Student: The target is elongation factor 1-beta, with this sequence: MGMVAMTYKLNPNSEVEDINAESIAEAVKSLASDSYDIQAVDVKPLAFGLKFVQVHVVMSDKEGGLSDAFEEKMSLIHGVGEIEVLSMGLL

The starting antibody Fv, numbered sequentially along each chain, is: VH: EVQLVESGGGLVQPKGSLKLSCAASGFILRHFNMNWVRQAPGKGLEWVARILMKYKGYVTYYADSVKDRFTISRDDSQSMLYLQMNNLKTEDTAMYYCVRMSDGYWGQGTSVTVSS VL: DIQMTQSPASLSASVGETVTITCRASGNIDNALAWFQQKQGKSPQLLVYNANNLADGVPSRFSGSGSGTQYSLKINSLQPEDFGSYYCQHFYKYPYTFGGGTKLEIK

Folding the sequences together gives this model.
């Protein structure tokens, strides 16, 4: 069975005022499930006092679209803008 | 401000073709997956197709009802999403919506009528 | 494919009442579920995402709940502007199917 390790960078949404990166990080942690093994969620400095959230998650690659669903869940969180894939690795 | 504006709908005969367009503005299209959703008159919503963003390889997915007849595509440099519809059937009559599922943005729709 | 069974298909209620609409998935969708409101002649609007989070600008009288295969949308203290149709959609795996819809009429 194939497993994929994904590392994401969640950029702040430029159209949202007063983004709380720590609240975003907590919302991401709540996405953990049997499908998504969240390894780490870190808040990191970006620029000009802004922060971003970095997410490490492991999921199965056999169900097709599990990474797509996880990315959609994160993209819907208040304050999350562009989601970048920093790395992807088969395990 | 995010905007999605569909166009290209109209009246077409069965077995005909149409190409729908969706002009995206207010965001960088290449960073987002995009979808088409349709709604037949007086009916519910039906997911039609999805095309993934550039770094996901532009992979496409289709509902069984349109597979092999419809082709979703995009031109990120022009901020355009497309739906090529071939071999149209009366069952394809619907309002077609361009959708960015992240943040839940829908266009106003473009109407397609397939009738002899 | 995961099928979404939405109930009821139609509902009449008075202003000030509380109503609940349900969606049942034919398989686990892991809270990858959204609720939409569609007013007549308009595009759908996102109400709830990830099963239980309100979208921006949505009044707090709306709430979503559920897990696994069973999900609900609750509308407390109905207002005249809540008239319209409601749809659930999952986005767990392809295809991203919708429920059949619920038409809410205010009496």
């Amino acid at each position: 069975m194939g497993m994929v390790a994904m590392t994401y960078k969640l950029n702040p949404n430029s159209e949202v005022e007063d983004i709380n990166a720590e609240s975003i990080a907590e919302a991401v942690k709540s996405l953990a499930s049997d499908s998504y093994d969240i390894q780490a969620v870190d808040v990191k400095p970006l620029a000009f006092g802004l922060k971003f959230v970095q997410v490490h998650v492991v999921m199965s690659d056999k169900e097709g679209g599990l990474s797509d669903a996880f990315e959609e869940k994160m993209s819907l969180i208040h304050g999350v803008g562009e989601i970048e894939v920093l790395s992807m690795g088969l395990l | 401000e995010v905007q999605l504006v569909e166009s290209g709908g109209g009246l077409v005969q069965p077995k005909g073709s149409l190409k729908l367009s969706c002009a995206a503005s207010g965001f960088i299209l290449r960073h987002f997956n995009m979808n088409w959703v349709r709604q037949a008159p007086g009916k519910g919503l039906e997911w039609v197709a999805r095309i993934l963003m550039k770094y996901k390889g532009y992979v496409t997915y289709y509902a069984d009802s349109v597979k092999d007849r419809f082709t979703i595509s995009r031109d990120d440099s022009q901020s355009m999403l497309y739906l090529q519809m071939n071999n149209l059937k009366t069952e394809d009559t619907a309002m077609y919506y361009c959708v960015r599922m992240s943040d839940g943005y829908w266009g106003q729709g473009t109407s397609v009528t397939v009738s002899s | 494919d995961i099928q979404m069974t939405q109930s009821p298909a139609s509902l009449s209620a008075s202003v000030g009442e509380t109503v609940t609409i349900t969606c049942r998935a034919s398989g686990n969708i892991d809270n990858a579920l959204a609720w939409f409101q569609q007013k007549q002649g308009k595009s759908p609007q996102l109400l709830v995402y990830n099963a239980n989070n309100l979208a921006d600008g949505v009044p707090s009288r709306f709430s979503g709940s559920g897990s696994g295969t069973q999900y609900s949308l609750k509308i407390n203290s109905l207002q005249p502007e809540d008239f319209g149709s409601y749809y659930c959609q999952h986005f767990y795996k392809y295809p991203y199917t919708f429920g059949g819809g619920t038409k809410l009429e205010i009496k």

Tutor: Every structure and binding outcome we discuss is a prediction, with no measurement behind it.

Student: How does the mutant VL Asn31Gly/Tyr94His fare?

Tutor: It underperforms the starting design in silico by a wide margin, and cannot be placed reliably on the target. VL Asn31 only grazes target Lys73, but VL Tyr94 hydrogen-bonds to target Asp68. The shorter histidine may not reach that carboxylate, though the glycine could also loosen its loop.

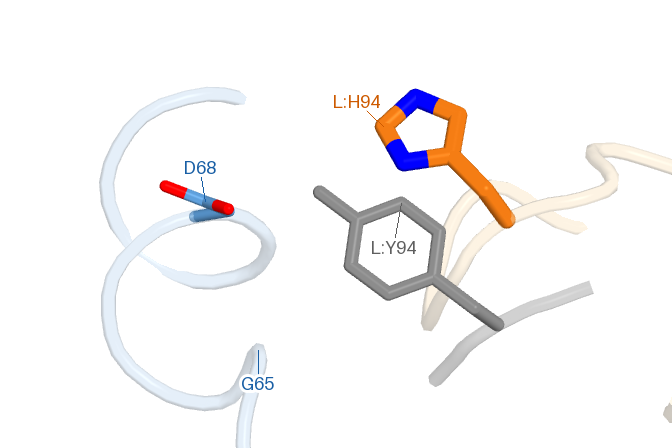
VL Tyr94His is shown near target Gly65 and Asp68, with the old side chain gray, the new one orange and target residues blue. In every panel, a dashed line is a polar contact in that particular model; only those that persist from model to model count as bonds in the text.

Student: What about VH Leu52Gln with VL Phe91His?

Tutor: This also underperforms badly in silico, with no dependable pose. VH Leu52 hardly meets target Asp68, whereas VL Phe91 lies against target Glu72, Lys73 and Leu76. A smaller, more polar ring probably suits that helical surface less well, but neither substitution is tested alone.

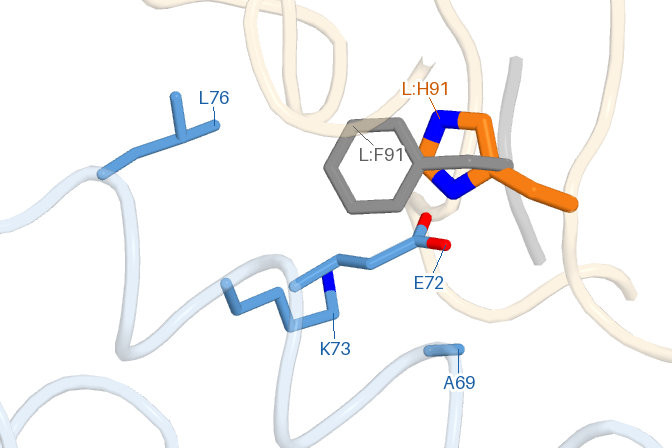
VL Phe91His is shown with target Ala69, Glu72, Lys73 and Leu76.

Student: And VL Ala32Asn by itself?

Tutor: It underperforms in silico, and its placement becomes uncertain. The alanine makes only slight contact with target Lys73, so I infer that there is little room here for a larger, polar side chain.

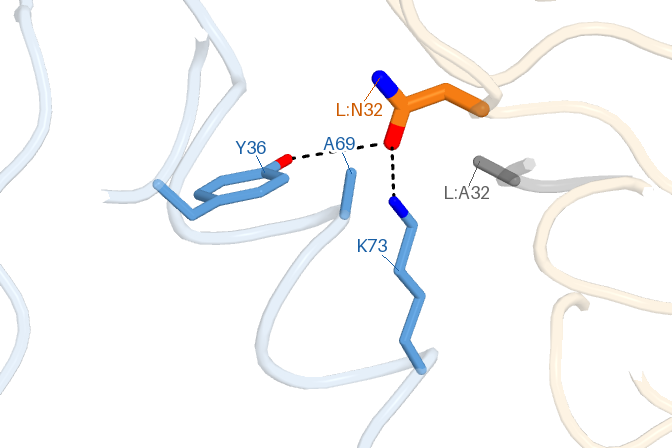
VL Ala32Asn is shown with target Tyr36, Ala69 and Lys73.

Student: What happens with VH Asp103His plus VL Asp56Gln?

Tutor: The mutant outperforms the start in silico and becomes the running best, so both substitutions carry forward. VH Asp103 merely brushes the target, while histidine hydrogen-bonds to the backbone of target Ser75, Ile77 and Gly79. Neighboring VH Ser102 gains a bond to the Ser75 backbone too. VL Gln56 keeps the hydrogen bond to target His78 and adds packing against it. Shedding two negative charges may also suit this acidic target, though the credit cannot be divided.

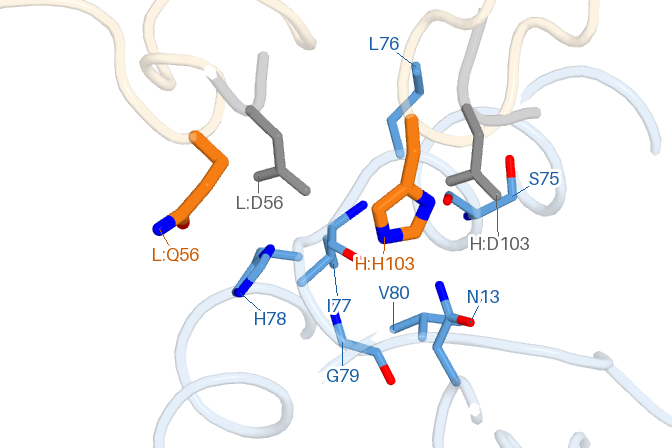
VH Asp103His and VL Asp56Gln are shown with target Asn13 and the stretch from Ser75 to Val80.

Student: How does VH Gly26Asp/Lys56Asp compare?

Tutor: In silico it heavily underperforms the running best, and no convincing complex emerges. VH Lys56 forms salt bridges with target Asp68 and Glu71, which an aspartate would be expected to repel. VH Gly26 lies near target Glu15, so both new carboxylates could be unwelcome.

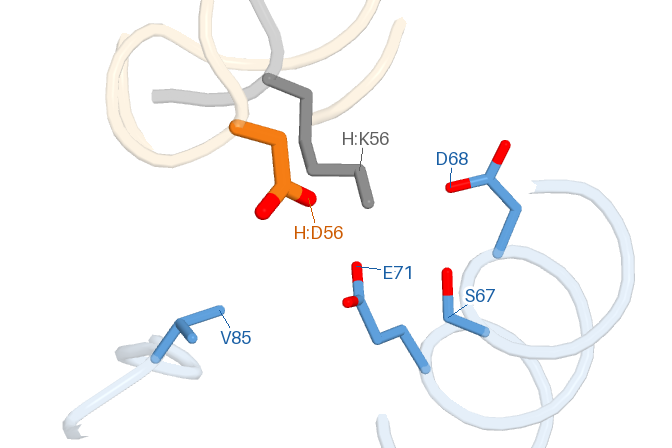
VH Lys56Asp is shown with target Ser67, Asp68, Glu71 and Val85.

Student: And VH Ser102Arg with VL Tyr94Asp?

Tutor: It underperforms by a large margin in silico. The arginine gains a salt bridge to target Glu71 but loses the serine's bond to the target Ser75 backbone. VL Asp94 puts a negative charge beside target Asp68, where tyrosine offers a hydrogen bond. The salt bridge from VH Arg50 to target Glu72 also disappears, so the new ion pair seems to come at too high a price.

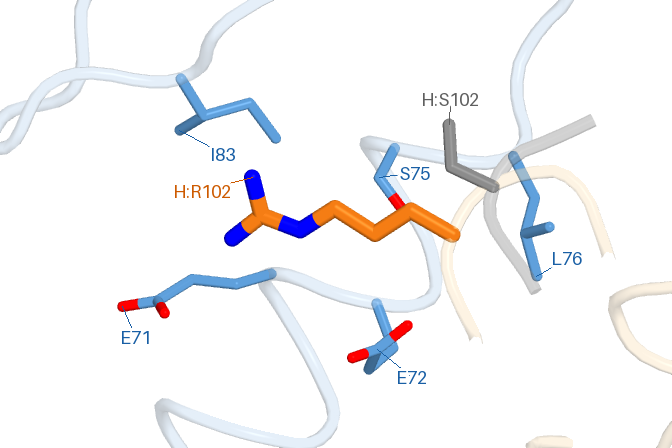
VH Ser102Arg is shown with target Glu71, Glu72, Ser75, Leu76 and Ile83.

Student: What does VH Tyr105Gln with VL Tyr92Lys do?

Tutor: That pair underperforms in silico. VL Lys92 trades the tyrosine's packing against target Leu66 for a hydrogen bond to target Ser35, and VH Gln105 loses a faint contact with target Glu15. VH Ser102 and His103 both let go of the target Ser75 backbone. These losses plausibly outweigh the gain.

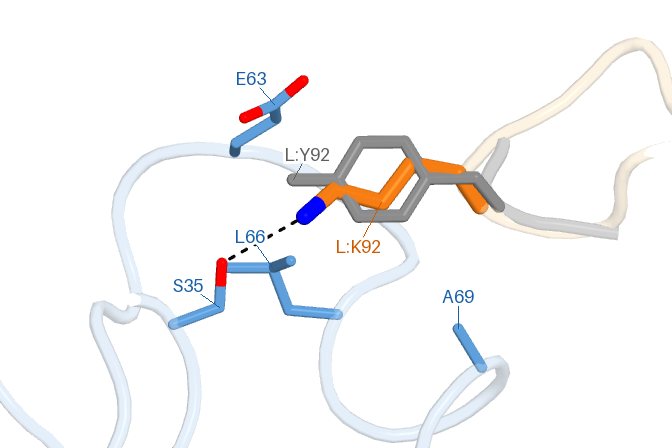
VL Tyr92Lys is shown with target Ser35, Glu63, Leu66 and Ala69.

Student: How about VH Arg50Leu/Lys56Thr?

Tutor: It severely underperforms in silico, without a trustworthy pose. VH Arg50 pairs with target Glu72, and VH Lys56 with target Asp68 and Glu71. Neither neutral replacement can form a salt bridge, which suggests this acidic helix needs positive partners.

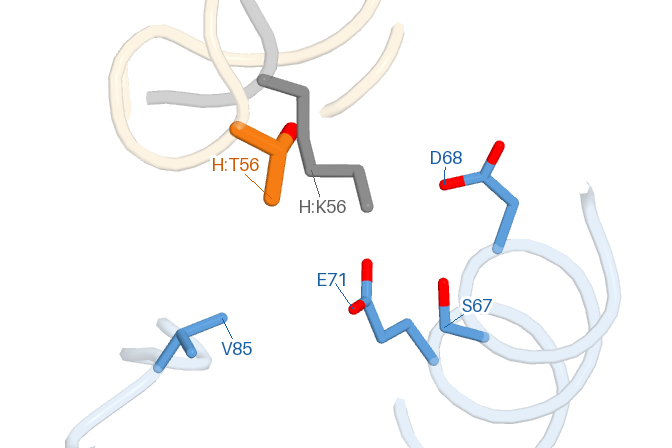
VH Lys56Thr is shown with target Ser67, Asp68, Glu71 and Val85.

Student: And VH Arg50His with VL Asp30Gln?

Tutor: Here too the mutant greatly underperforms in silico and has no settled position. Histidine is shorter than arginine and mostly neutral, so it is a poor stand-in opposite target Glu72. VL Asp30 hydrogen-bonds to target Ser33 and holds target Lys73 through both a backbone hydrogen bond and a salt bridge. Glutamine lacks the charge for that bridge, so either substitution could be responsible.

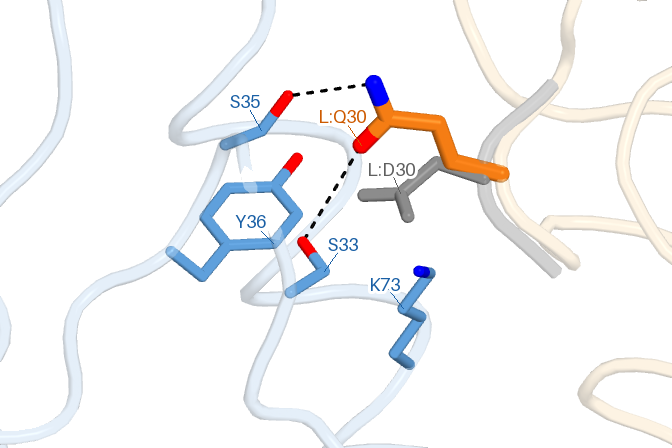
VL Asp30Gln is shown with target Ser33, Ser35, Tyr36 and Lys73.

Student: What comes of VH His103Trp with VL Tyr49Phe?

Tutor: It roughly ties the running best in silico and is not carried forward. The tryptophan keeps the backbone bonds to target Ser75 and Ile77, loses the one to Gly79, and rests against target Asn13, Val16, Leu76, His78 and Gly79. VL Phe49 covers target Leu76 and Ile77 just as tyrosine does, so the hydroxyl looks dispensable here.

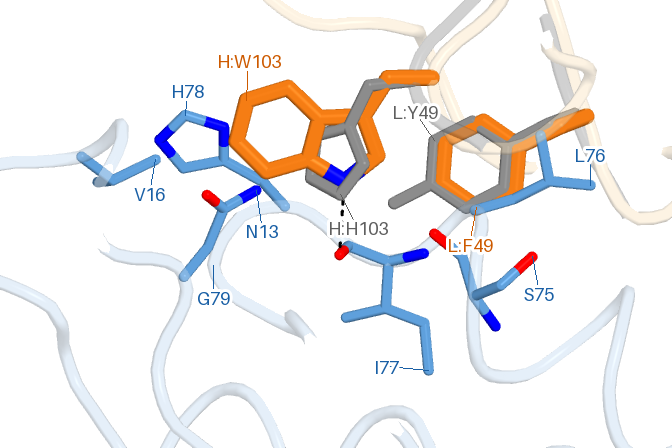
VH His103Trp and VL Tyr49Phe are shown with target Asn13, Val16 and Ser75 through Gly79.

Student: What about VL Asn31Phe/Tyr94Glu?

Tutor: In silico, it underperforms. VL Phe31 only skims target Ser33 and Lys73, while VL Glu94 replaces the hydrogen bond to target Asp68 with a nearby like charge. VH Asn33 gains a hydrogen bond to target Glu72, but VH Met101 stops packing there. As with aspartate at VL 94, repulsion is a plausible cause.

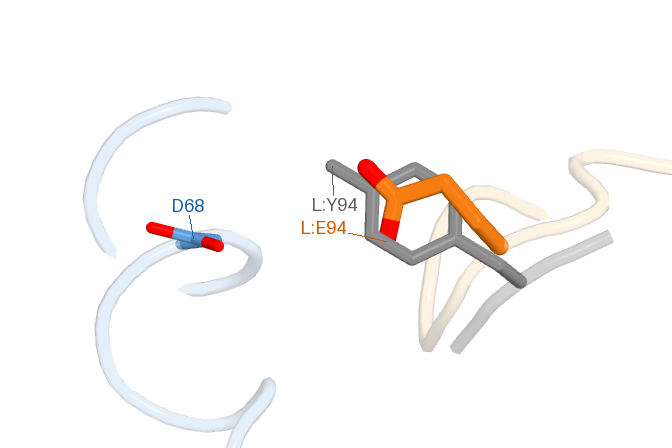
VL Tyr94Glu is shown beside target Asp68.

Student: And VL Asp30Leu/Phe91Asn?

Tutor: It underperforms drastically in silico, and no reliable pose is found. Leucine cannot form the aspartate's salt bridge to target Lys73, and asparagine lacks the broad ring that covers target Glu72, Lys73 and Leu76. Both changes probably disturb the hold on the same lysine.

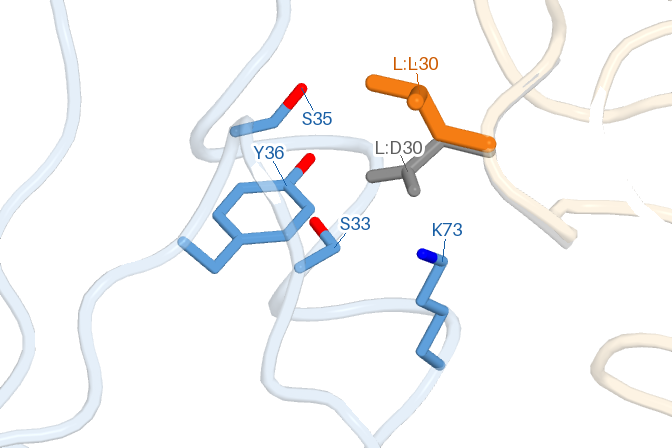
VL Asp30Leu, laid onto the earlier design's pose, is shown with target Ser33, Ser35, Tyr36 and Lys73.

Student: How does VL Ala32Met/Tyr49Phe do?

Tutor: It strongly underperforms in silico, with its placement unresolved. VL Phe49 preserves the packing on target Leu76 and Ile77 in the earlier tie, so suspicion falls on the methionine. Like asparagine, it may be too large for the alanine's place beside target Lys73.

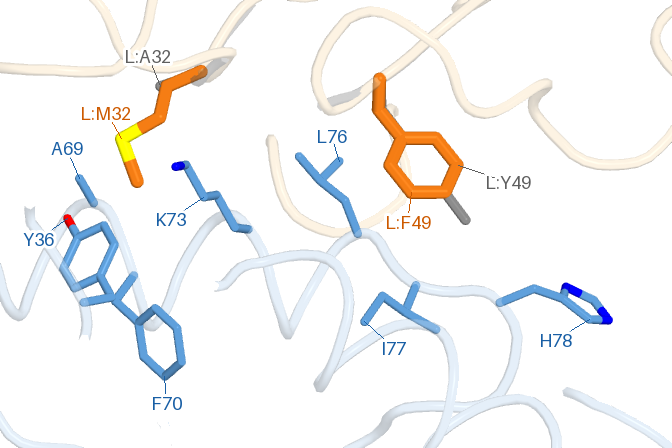
VL Ala32Met and Tyr49Phe, laid onto the earlier design's pose, are shown with target Tyr36, Ala69, Lys73, Leu76 and Ile77.

Student: What of VH Met101Ala with VL Tyr49Trp?

Tutor: This mutant underperforms in silico. The alanine gives up most of the methionine's contact with target Glu72, while the tryptophan reaches target Lys73 as well as Leu76 and Ile77. VH gains contacts with target Ser67, Asp68 and Glu82, but VL Asp30 loses its salt bridge to Lys73, and VL Asn50 its bond to that residue's backbone. The larger ring may be crowding them.

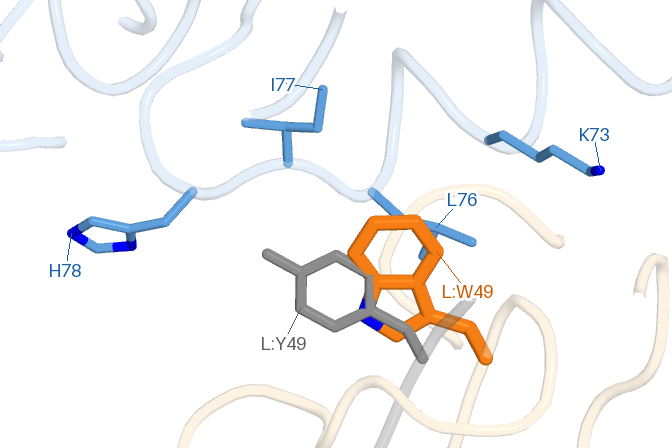
VL Tyr49Trp is shown with target Lys73, Leu76, Ile77 and His78.

Student: And VH Phe27Asp alone?

Tutor: It outperforms the running best in silico and takes its place. The phenylalanine has only a glancing contact with target Glu15, the aspartate has no lasting target contact, and VH His103 loses its bond to the target Ser75 backbone. The contacts do not explain this improvement.

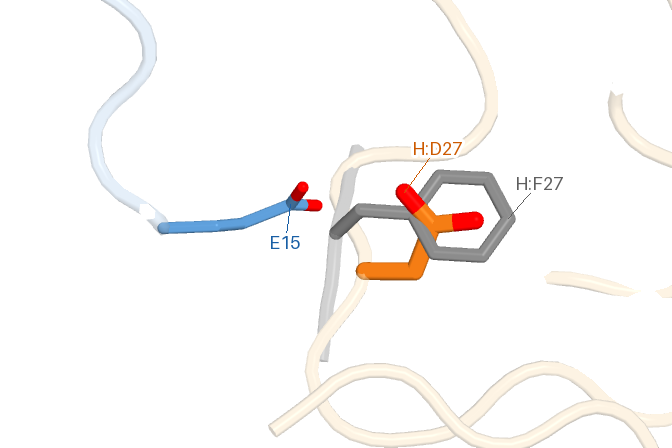
VH Phe27Asp is shown near target Glu15.

Student: How does VH His31Lys with VL Tyr49Val compare?

Tutor: It underperforms the new running best in silico. VH Lys31 turns a hydrogen bond with target Glu82 into a salt bridge, but VL Val49 reaches only target Leu76 and loses Ile77. VH Val2 and Arg100 also lose their contacts with target Glu15. Valine may be too small for the hydrophobic patch, although the lysine could share the blame.

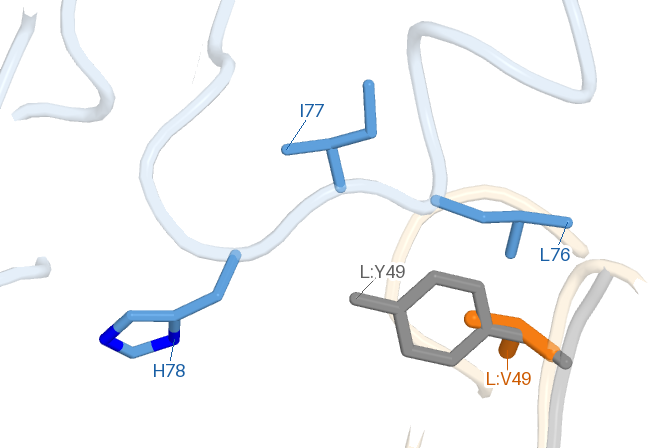
VL Tyr49Val is shown with target Leu76, Ile77 and His78.

Student: What about VH Arg100Leu with VL Asp30Leu?

Tutor: In silico it underperforms by a long way, leaving no credible pose. VH Arg100 forms a salt bridge with target Glu15, and VL Asp30 forms one with target Lys73. Leucines can make neither, so the binder presumably loses two separate anchors.

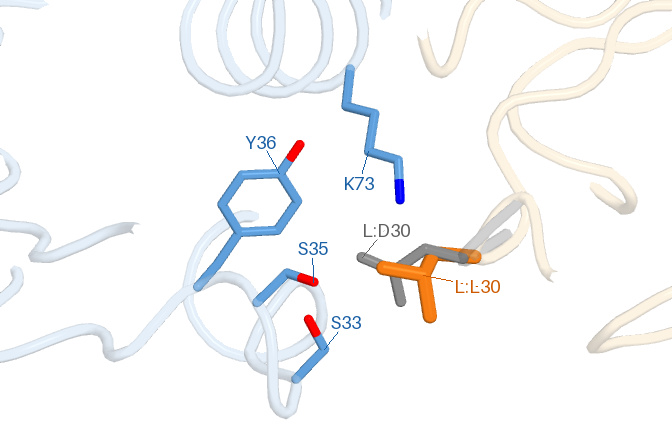
VL Asp30Leu is shown with target Ser33, Ser35, Tyr36 and Lys73.

Student: And VH Leu52His/Tyr55Leu?

Tutor: This pair outperforms the running best in silico, and both substitutions are kept. VH His52 hydrogen-bonds to target Asp68, which leucine scarcely reaches. VH Leu55 still lies against target Glu82, though it loses the tyrosine's contact with Glu84. VH Lys56 gives up its salt bridge to Asp68, and VL Tyr92 its bond to target Glu63. Histidine may be a good partner for Asp68, but its effect is not isolated.

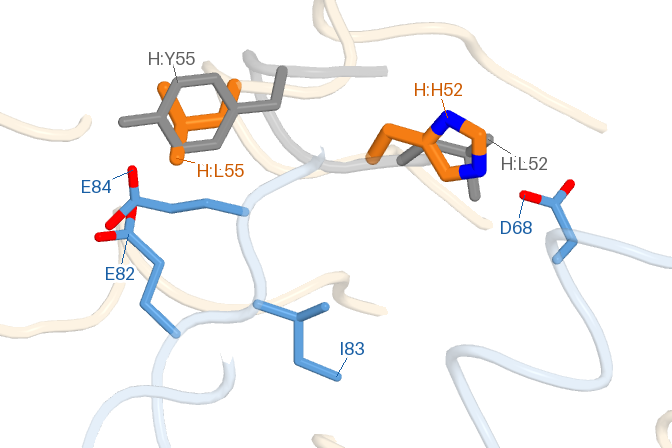
VH Leu52His and Tyr55Leu are shown with target Asp68, Glu82, Ile83 and Glu84.

Student: Which design is best overall?

Tutor: That last mutant, which combines VH Phe27Asp/Leu52His/Tyr55Leu/Asp103His with VL Asp56Gln. It far outperforms the start in silico, and its interface is predicted with confidence.

Its sequence is: VH: EVQLVESGGGLVQPKGSLKLSCAASGDILRHFNMNWVRQAPGKGLEWVARIHMKLKGYVTYYADSVKDRFTISRDDSQSMLYLQMNNLKTEDTAMYYCVRMSHGYWGQGTSVTVSS VL: DIQMTQSPASLSASVGETVTITCRASGNIDNALAWFQQKQGKSPQLLVYNANNLAQGVPSRFSGSGSGTQYSLKINSLQPEDFGSYYCQHFYKYPYTFGGGTKLEIK

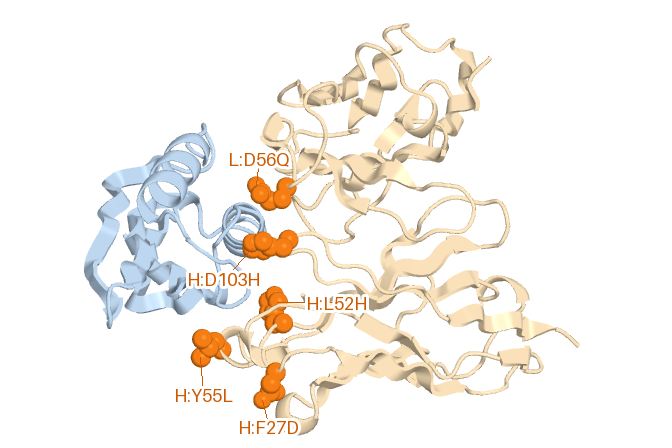
The whole final complex is shown with the target pale blue, the binder pale orange and the side chains that differ from the start as orange spheres.

Student: So what does this target want from a binder?

Tutor: The predictions favor matched charges, bearing in mind that most substitutions come in pairs. VH Arg50, Lys56 and Arg100 supply positive partners for target Glu72, Glu71 and Glu15, and VL Asp30 supplies a negative one for target Lys73. Target Asp68 takes hydrogen bonds from VL Tyr94 and VH His52.

They also favor aromatic rings at VL 91 and 49, around target Leu76, and at VL 92, against target Leu66. Along the target backbone from Ser75 to Gly79, they favor hydrogen-bond donors: serine at VH 102, and histidine or tryptophan at VH 103.

They argue against stripping those charges, placing an acid near target Asp68, enlarging VL Ala32, or straying from a tyrosine-sized ring at VL 49. A new salt bridge is no guarantee of better predicted binding when existing contacts are lost along the way.